Biochemist: How does an antibody grip a surface where small nonpolar patches lie among charged side chains and exposed backbone? Our target is the ABC-type glycine betaine transport system substrate-binding domain-containing protein from Vibrio.

The target sequence: MLELGLHYEPYALWGVPDYVPEELVSEVSDLTKPEVVAKMKSDIQGITPGAGITRFSIKMMDEYSLTQAGYHFHTGTEEDCFTAFEKAVENKQWVIVPLYS

The starting antibody Fv: VH: DVQLQESGPSLVKPSQTLSLTCSVTGDSDTDNSWSWIRKFPGNRLEYMGYVDFDGKTYYNPSLKSRISITRDTSKNQYYLDLNSVTTEDTATYYCANRAYMYWGQGTLVTVSA VL: DIVLTQSPATLSVTPGNSVSLSCRASQSIDQFLHWYQQKSHESPRLLIKAVLKRVSGIPSRFSGSGSGTDFTLSINSVETEDFGMYFCQQPGRRFATFGGGTKLEIK

The two are predicted to dock like this:
């Protein structure tokens, strides 16, 4: 799992699977590159609305123009988040994973 | 899979408040912001505003003094109130998620004496 | 405010021919432009996100191009179910704006 560390943040809140080329996707600001948008799954599956990672993730959507680029963030259960990750990895799909706890 | 359905009156008199409900079903807990859009006669689309996961609202400045968007997360419903309507508010009203992936079917509201 | 200008307003085409629909932004919007189809008596349907990304289930005859201020939706070999209205949209940070639409109709 490659964490999309924020170059100025003490915490890395999102990651991508290791098969996503690091030269293309190494930080959150890379997610709006046209070649990344074309290949990355648009749906970002998070967890419950009350979780700190969820609130932060939704603010990052706005801060990094991810909604404008066509991404959308979903809340759900921890199982929803894990299931979305497993399914994407099974198919070698490029996916963004909120990292929590 | 998310489905949206608008409901409310189809006829409203001038100066009254237009009130609509958007009911969201399916994986509704997975989205965090909901919008209202309207389509006027003549096919012009106007973005009205949205409510985010924190309950904060963002309104089109052209409607700012007249519009209210609220939510009831326990019912998974989102509400539009448009005050002091005139015949120029006659339109088909849609709810949609903020990413605009899911749209309701639309409901025509006619403002007429 | 960003203004999106779509042209032509109406485009008549014989099924089987290809068409291009234009959307021009009043200022640069990078690649943040979406395309919608709306058939009679239906809600808008998202076709293409961020200029290039076709939504799942949208036929490959639809494609987008452009960047900055000048954007194009192309439909190769128009089919009868493709007739209707087409809108471009920039989502904006807070307030989306829509183009005035192009009506695609049978010639």
């Amino acid at each position: 799992m490659l964490e999309l560390g924020l170059h100025y943040e003490p915490y890395a809140l999102w990651g991508v699977p290791d098969y996503v080329p690091e030269e293309l996707v190494s930080e959150v600001s890379d997610l709006t590159k046209p070649e990344v948008v074309a290949k990355m799954k648009s749906d970002i599956q998070g967890i419950t609305p009350g979780a700190g990672i969820t609130r932060f993730s939704i603010k990052m959507m706005d801060e990094y123009s991810l909604t404008q680029a066509g991404y959308h963030f979903h809340t759900g259960t921890e199982e929803d988040c894990f299931t979305a990750f497993e399914k994407a990895v099974e198919n070698k799909q490029w996916v963004i994973v909120p990292l929590y706890s | 899979d998310v489905q949206l359905q608008e409901s409310g009156p189809s006829l409203v008199k001038p100066s009254q408040t237009l009130s609509l409900t958007c009911s969201v079903t399916g994986d509704s807990d997975t989205d965090n912001s909901w919008s209202w859009i309207r389509k006027f006669p003549g096919n012009r689309l106007e973005y009205m505003g949205y409510v985010d996961f924190d309950g904060k609202t963002y309104y089109n400045p052209s409607l700012k003094s007249r519009i209210s968007i609220t939510r009831d997360t326990s019912k998974n419903q989102y509400y539009l109130d448009l005050n002091s309507v005139t015949t120029e508010d006659t339109a088909t009203y849609y709810c949609a998620n903020r990413a605009y992936m899911y749209w309701g079917q639309g409901t025509l509201v006619t403002v007429s004496a | 405010d960003i203004v999106l200008t779509q042209s032509p307003a109406t485009l008549s085409v014989t099924p089987g021919n290809s068409v291009s629909l234009s959307c021009r932004a009043s200022q640069s919007i990078d690649q943040f432009l979406h395309w919608y189809q709306q058939k009679s008596h239906e809600s808008p349907r998202l076709l293409i996100k961020a200029v290039l990304k076709r939504v799942s289930g949208i036929p490959s005859r639809f494609s987008g191009s452009g960047s900055g201020t000048d954007f194009t939706l192309s439909i190769n070999s128009v089919e009868t179910e493709d007739f209707g209205m087409y809108f471009c949209q920039q989502p904006g940070r807070r307030f989306a704006t829509f183009g005035g639409g192009t009506k695609l109709e049978i010639k």

Structural biologist: All structures and binding outcomes here are computed, with no experiment behind them. Antibody residues carry HC or LC for heavy or light chain, unprefixed residues belong to the target, and numbering runs sequentially along each chain.

Biochemist: The starting Fv is our working design. What comes of LC p.Phe32Gln with LC p.Gly92Asn?

Structural biologist: LC Phe32, in CDR-L1, rests against Ser65, Gln68 and Ala69, while the backbone of LC Gly92, in CDR-L3, hydrogen-bonds to Gln68. The pair is predicted to impair binding severely. No reliable pose emerges, so blaming lost aromatic packing or crowding at the glycine is conjecture.

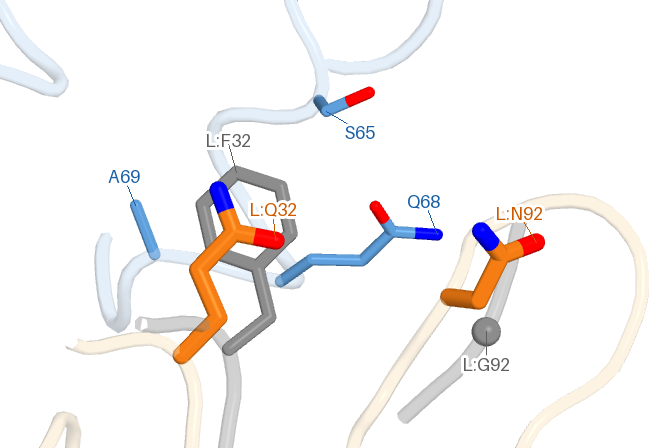
LC p.Phe32Gln and LC p.Gly92Asn near Ser65, Gln68 and Ala69, with old side chains gray, new ones orange and target residues blue. The close-ups each come from a single predicted structure, whose polar contacts are dashed; a bond that most other predictions lack is treated as absent in the text.

Biochemist: What about LC p.Lys53Arg with LC p.Arg93Gly?

Structural biologist: LC Lys53, in CDR-L2, hydrogen-bonds to the Met40 backbone; LC Arg93 only grazes Asp62 and Gln68. This step is predicted to diminish binding greatly, and the pose is uncertain. Arginine may fit the lysine's place poorly, or glycine may loosen CDR-L3.

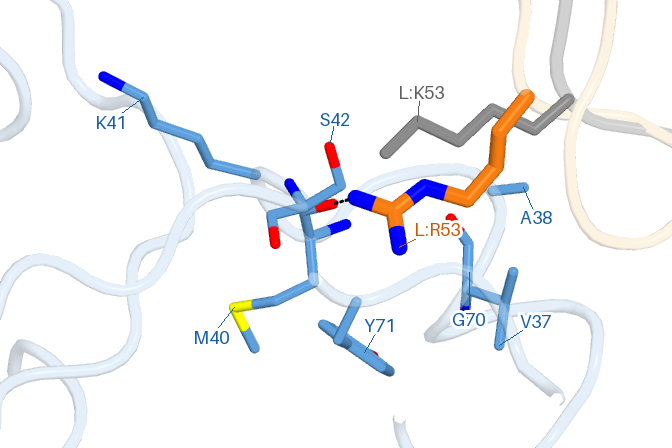
LC p.Lys53Arg beside target Val37, Met40 and Ser42.

Biochemist: And HC p.Asp31Glu, HC p.Phe53Trp, HC p.Asp54Asn and LC p.Gly92Tyr together?

Structural biologist: HC Asp31, in CDR-H1, brushes His72, Phe73 and Thr75. In CDR-H2, HC Phe53 lies against Arg55 and Ile58, and HC Asp54 forms a salt bridge with Arg55. LC Gly92 bonds to Gln68. The set is predicted to impair binding sharply. The geometry is unresolved, but lost charge pairing and added bulk are plausible causes.

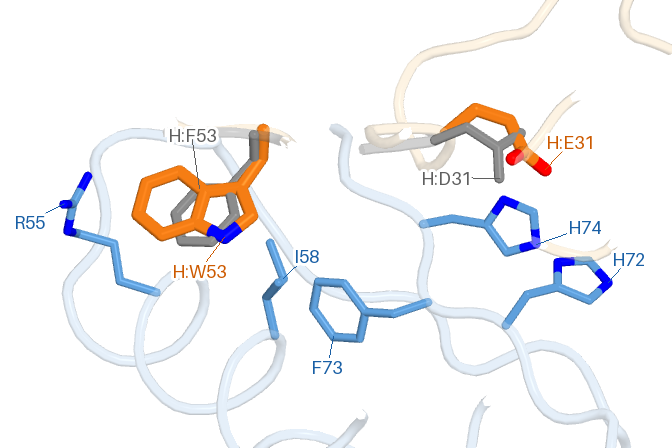
HC p.Phe53Trp and HC p.Asp31Glu, overlaid on the earlier pose, near target Arg55, Ile58 and Phe73.

Biochemist: How does HC p.Asp29Gly fare with LC p.Lys49Tyr?

Structural biologist: HC Asp29 hydrogen-bonds through its backbone to Thr75, and the framework residue LC Lys49 touches Gly70 and bonds to its backbone. Predicted binding is about unchanged, so the working design stays. In a different pose, HC Gly29 has no steady contact and LC Tyr49 meets Pro34, perhaps offsetting the lost bonds.

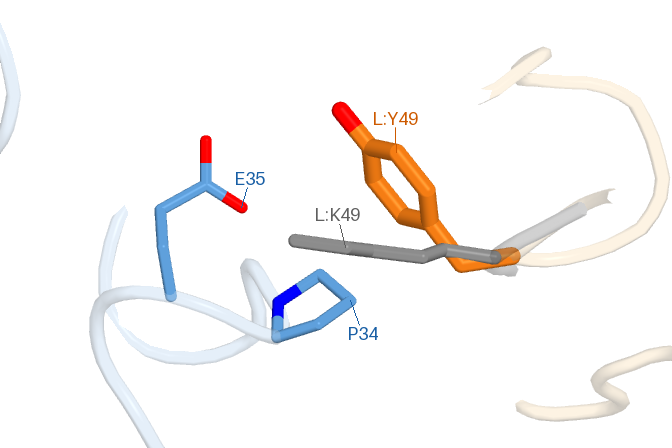
LC p.Lys49Tyr near target Pro34 and Glu35, with the old binder overlaid on the new pose.

Biochemist: Suppose we take HC p.Tyr102Trp, LC p.Lys53Asn, LC p.Gly92Arg and LC p.Arg93Gly?

Structural biologist: HC Tyr102, in CDR-H3, skims His72. LC Lys53 and LC Gly92 bond to Met40 and Gln68 respectively, and LC Arg93 has only marginal contacts. These replacements are predicted to diminish binding steeply, leaving no dependable pose. Asparagine may be too short to reach Met40, and shifting the arginine could distort CDR-L3.

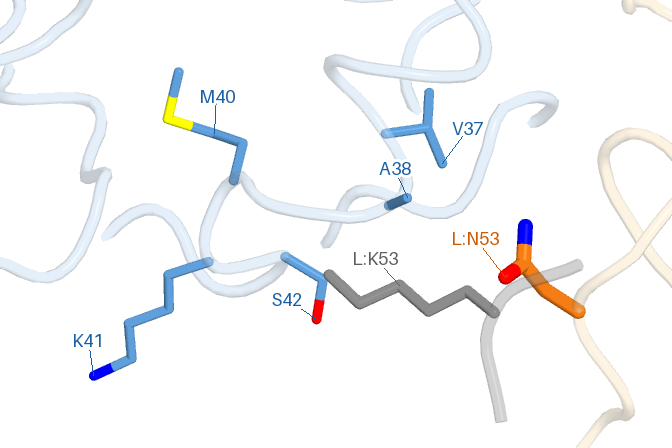
LC p.Lys53Asn beside target Val37, Met40 and Ser42.

Biochemist: What follows from HC p.Phe53Trp and LC p.Phe32Tyr?

Structural biologist: The HC ring covers Arg55 and Ile58, the LC ring Ser65, Gln68 and Ala69. Although both stay aromatic, the step is predicted to impair binding heavily. Without a trustworthy pose, I can only suspect a poor fit for the larger ring or the added hydroxyl.

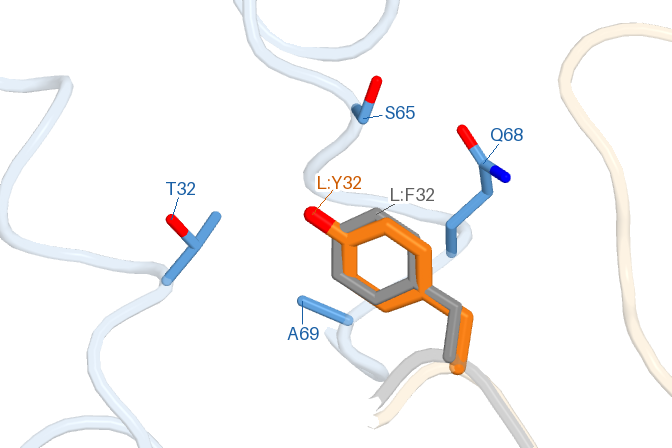
LC p.Phe32Tyr among target Thr32, Ser65, Gln68 and Ala69.

Biochemist: And HC p.Phe53Val with LC p.Phe32Trp?

Structural biologist: These replace the same rings, over Ile58 and around Gln68, and are predicted to diminish binding drastically. No clear pose results. Valine might leave a gap, or tryptophan might overfill its site.

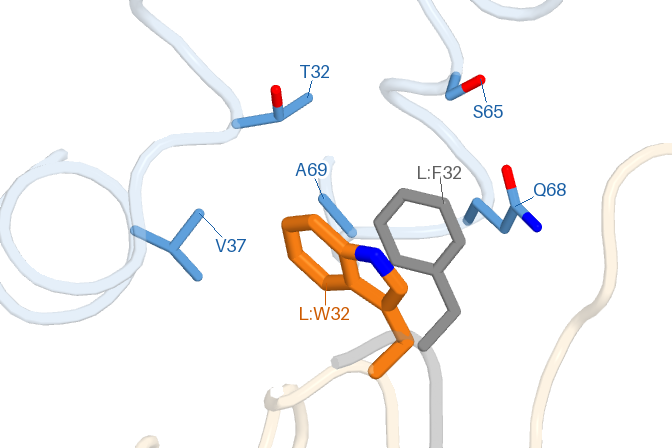
LC p.Phe32Trp among target Val37, Ser65, Gln68 and Ala69.

Biochemist: What do HC p.Arg98Trp and LC p.Ala50Phe do?

Structural biologist: HC Arg98, in CDR-H3, forms a salt bridge with Asp62, and LC Ala50 lightly touches Val37 and Ala69. The combination is predicted to impair binding greatly. Its contacts are unknown, though it gives up a charge pair and adds two large rings that may not fit.

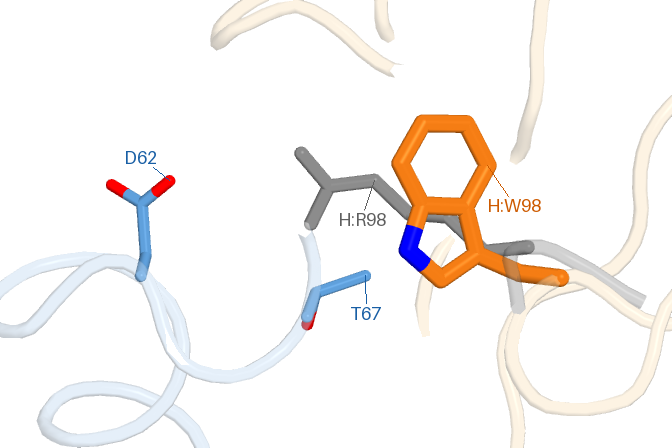
HC p.Arg98Trp, overlaid on the earlier pose, near target Asp62 and Thr67.

Biochemist: How about LC p.Lys49Ser with LC p.Lys53Trp?

Structural biologist: These lysines bond to the backbone at Gly70 and Met40 respectively. Replacing both is predicted to diminish binding. The pose is unsettled, but neither newcomer offers a long, flexible reach toward a backbone carbonyl, which may matter.

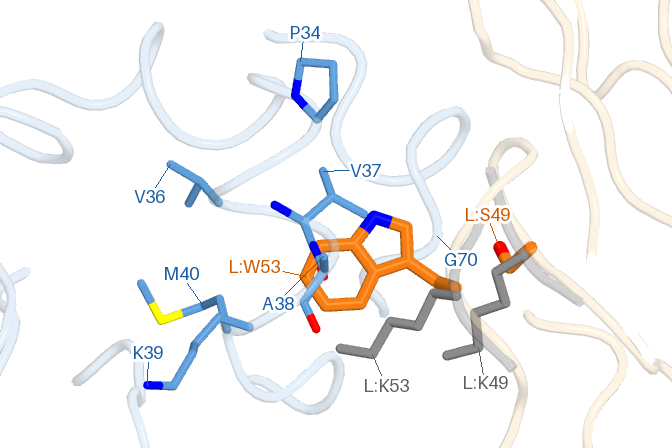
LC p.Lys53Trp and LC p.Lys49Ser, overlaid on the earlier pose, near target Val37, Met40 and Gly70.

Biochemist: What of HC p.Thr30Ser, LC p.Phe32Met, LC p.Lys49Arg and LC p.Pro91Asn?

Structural biologist: HC Thr30 sits against His74, LC Phe32 and LC Pro91 both meet Gln68, and LC Lys49 holds Gly70. This step is predicted to impair binding severely. No credible pose appears; possibly too much nonpolar packing goes at once, along with proline's rigidity.

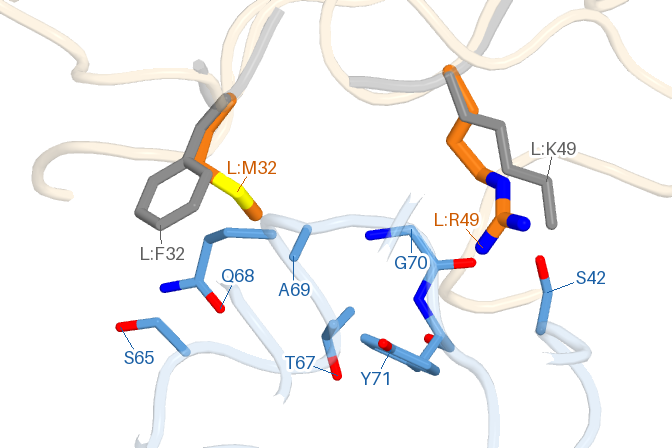
LC p.Phe32Met and LC p.Lys49Arg, overlaid on the earlier pose, near target Gln68, Ala69 and Gly70.

Biochemist: And HC p.Asp29Phe, HC p.Phe53Leu, HC p.Arg98Ser and HC p.Tyr102Phe?

Structural biologist: In that order, the old residues bond to Thr75, cover Arg55 and Ile58, pair with Asp62 and skim His72. Together the replacements are predicted to diminish binding. With the pose in doubt, contacts cannot explain why.

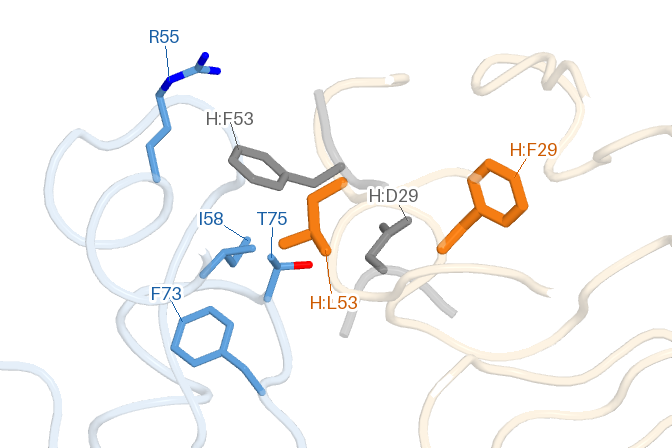
HC p.Phe53Leu and HC p.Asp29Phe, overlaid on the earlier pose, near target Arg55, Ile58, Phe73 and Thr75.

Biochemist: What comes of HC p.Asp31Ile, HC p.Phe53Tyr, LC p.Gln31Val and LC p.Leu52Val?

Structural biologist: HC Asp31 brushes His72, Phe73 and Thr75, HC Phe53 covers Arg55 and Ile58, LC Gln31 meets Pro34, and LC Leu52 has no steady partner. The step is predicted to boost binding greatly, and this becomes the working design.

HC Ile31 now nestles against Ile58, Phe73 and Thr75, HC Tyr53 keeps Ile58, LC Val31 spans Pro34 and Val37, and LC Val52 grazes Ala38. The Asp62 salt bridge passes from HC Arg98 to LC Arg94, and the LC Arg93 backbone gains a bond to Gln68. Branched hydrocarbons probably suit the two nonpolar patches better than polar groups that must shed water, though no replacement can be credited alone.

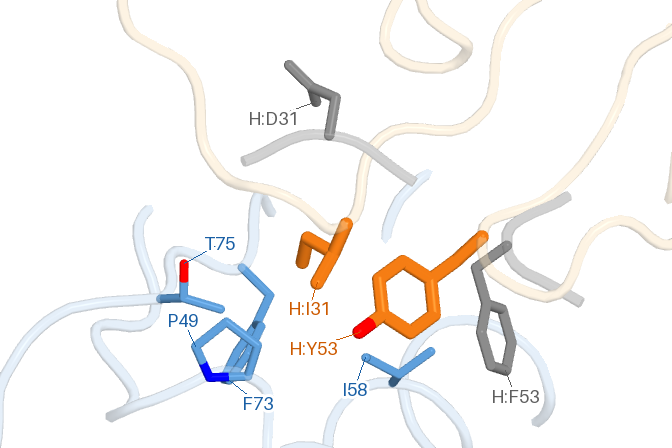
HC p.Asp31Ile and HC p.Phe53Tyr near target Pro49, Ile58, Phe73 and Thr75, with the old binder overlaid on the new pose.

Biochemist: From there, what about HC p.Arg98Phe with HC p.Ala99Gly?

Structural biologist: HC Arg98 now only skims Thr67 and Gln68, and HC Ala99 brushes Thr67 and His72. The pair is predicted to improve binding and is carried forward. HC Phe98 settles against Thr67 and Gln68, while HC Gly99 keeps the same faint contacts. Elsewhere, HC Asp29 bonds to the Thr75 backbone, HC Tyr53 reaches Arg55, and LC Lys49 bonds to His72. A flat ring likely fills this spot better than an arginine without its salt bridge.

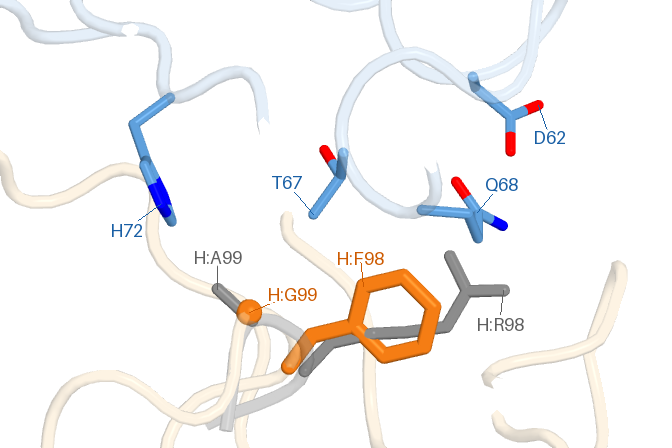
HC p.Arg98Phe and HC p.Ala99Gly near target Asp62, Thr67, Gln68 and His72.

Biochemist: And HC p.Met101Ile with LC p.Asp30Ser?

Structural biologist: HC Met101, in CDR-H3, leans on His72, while LC Asp30 lacks a steady contact. These replacements are predicted to boost binding, and both join the working design. HC Ile101 retains His72, LC Ser30 grazes Thr32 and Pro34, and HC Tyr53 loses Arg55. Those contacts explain little; a less flexible side chain or removal of an unpaired charge might help.

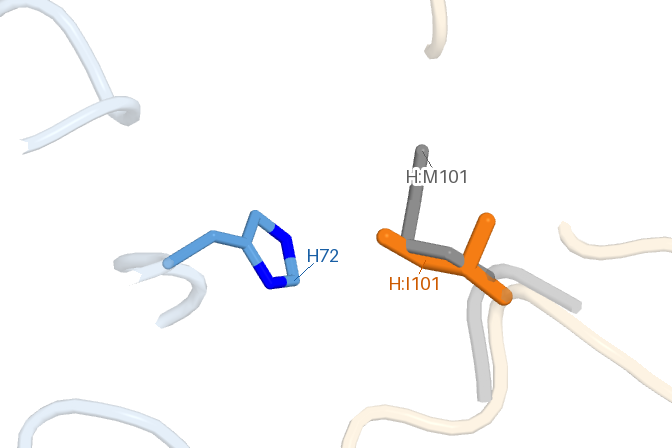
HC p.Met101Ile beside target His72.

Biochemist: How do HC p.Thr30Ile, HC p.Phe98Tyr, LC p.Phe32Met and LC p.Lys49Arg fare?

Structural biologist: HC Thr30 brushes Pro49 and Thr75, HC Phe98 covers Thr67 and Gln68, and LC Phe32 rests on Thr32, Gln68 and Ala69. LC Lys49 bonds to Ser42, His72 and the Gly70 backbone. The set is predicted to impair binding sharply and is not kept.

HC Ile30 makes only faint contacts, HC Tyr98 adds a bond to Gln68, and LC Met32 keeps the ring's partners. LC Arg49 holds Gly70 but loses Ser42 and His72, and LC Arg93 stops packing against Asp62. Arginine's flat guanidinium may be unable to serve three partners arranged around lysine's compact ammonium, though the other replacements could contribute.

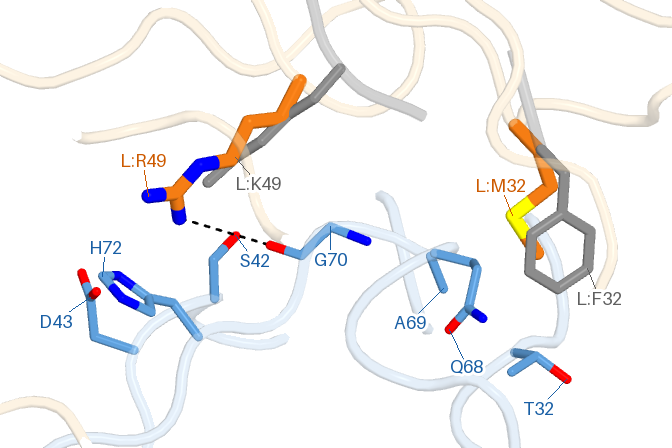
LC p.Phe32Met and LC p.Lys49Arg near target Ser42, Gln68, Gly70 and His72.

Biochemist: Which design comes out best overall?

Structural biologist: The one carrying HC p.Asp31Ile, HC p.Phe53Tyr, HC p.Arg98Phe, HC p.Ala99Gly, HC p.Met101Ile, LC p.Asp30Ser, LC p.Gln31Val and LC p.Leu52Val. It is predicted to bind far better than the start, with a confidently modelled interface.

Its sequence: VH: DVQLQESGPSLVKPSQTLSLTCSVTGDSDTINSWSWIRKFPGNRLEYMGYVDYDGKTYYNPSLKSRISITRDTSKNQYYLDLNSVTTEDTATYYCANFGYIYWGQGTLVTVSA VL: DIVLTQSPATLSVTPGNSVSLSCRASQSISVFLHWYQQKSHESPRLLIKAVVKRVSGIPSRFSGSGSGTDFTLSINSVETEDFGMYFCQQPGRRFATFGGGTKLEIK

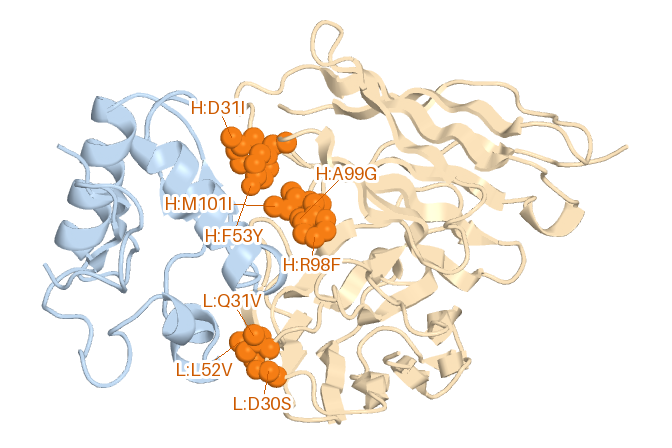
The whole final complex, with the target pale blue, the binder pale orange and side chains that differ from the start as orange spheres.

Biochemist: So what does this target want from a binder?

Structural biologist: The predictions favor branched nonpolar side chains on its small patches: HC Ile31 on Ile58 and Phe73, LC Val31 on Pro34 and Val37, LC Val52 on Ala38, and HC Ile101 on His72. They favor single aromatic rings too, with HC Tyr53 over Ile58, and HC Phe98 and LC Phe32 around Gln68.

For polar anchors, LC Lys49 and LC Lys53 bond to Ser42 and the target backbone, HC Asp29 bonds to Thr75, and LC Arg93 and LC Arg94 pair with Asp62. LC Pro91 and the LC Gly92 backbone hold Gln68.

The predictions argue against introducing tryptophan at the positions tried, enlarging LC Gly92, replacing LC Phe32, or exchanging either lysine for arginine. Since every step combines replacements, these preferences remain inferences.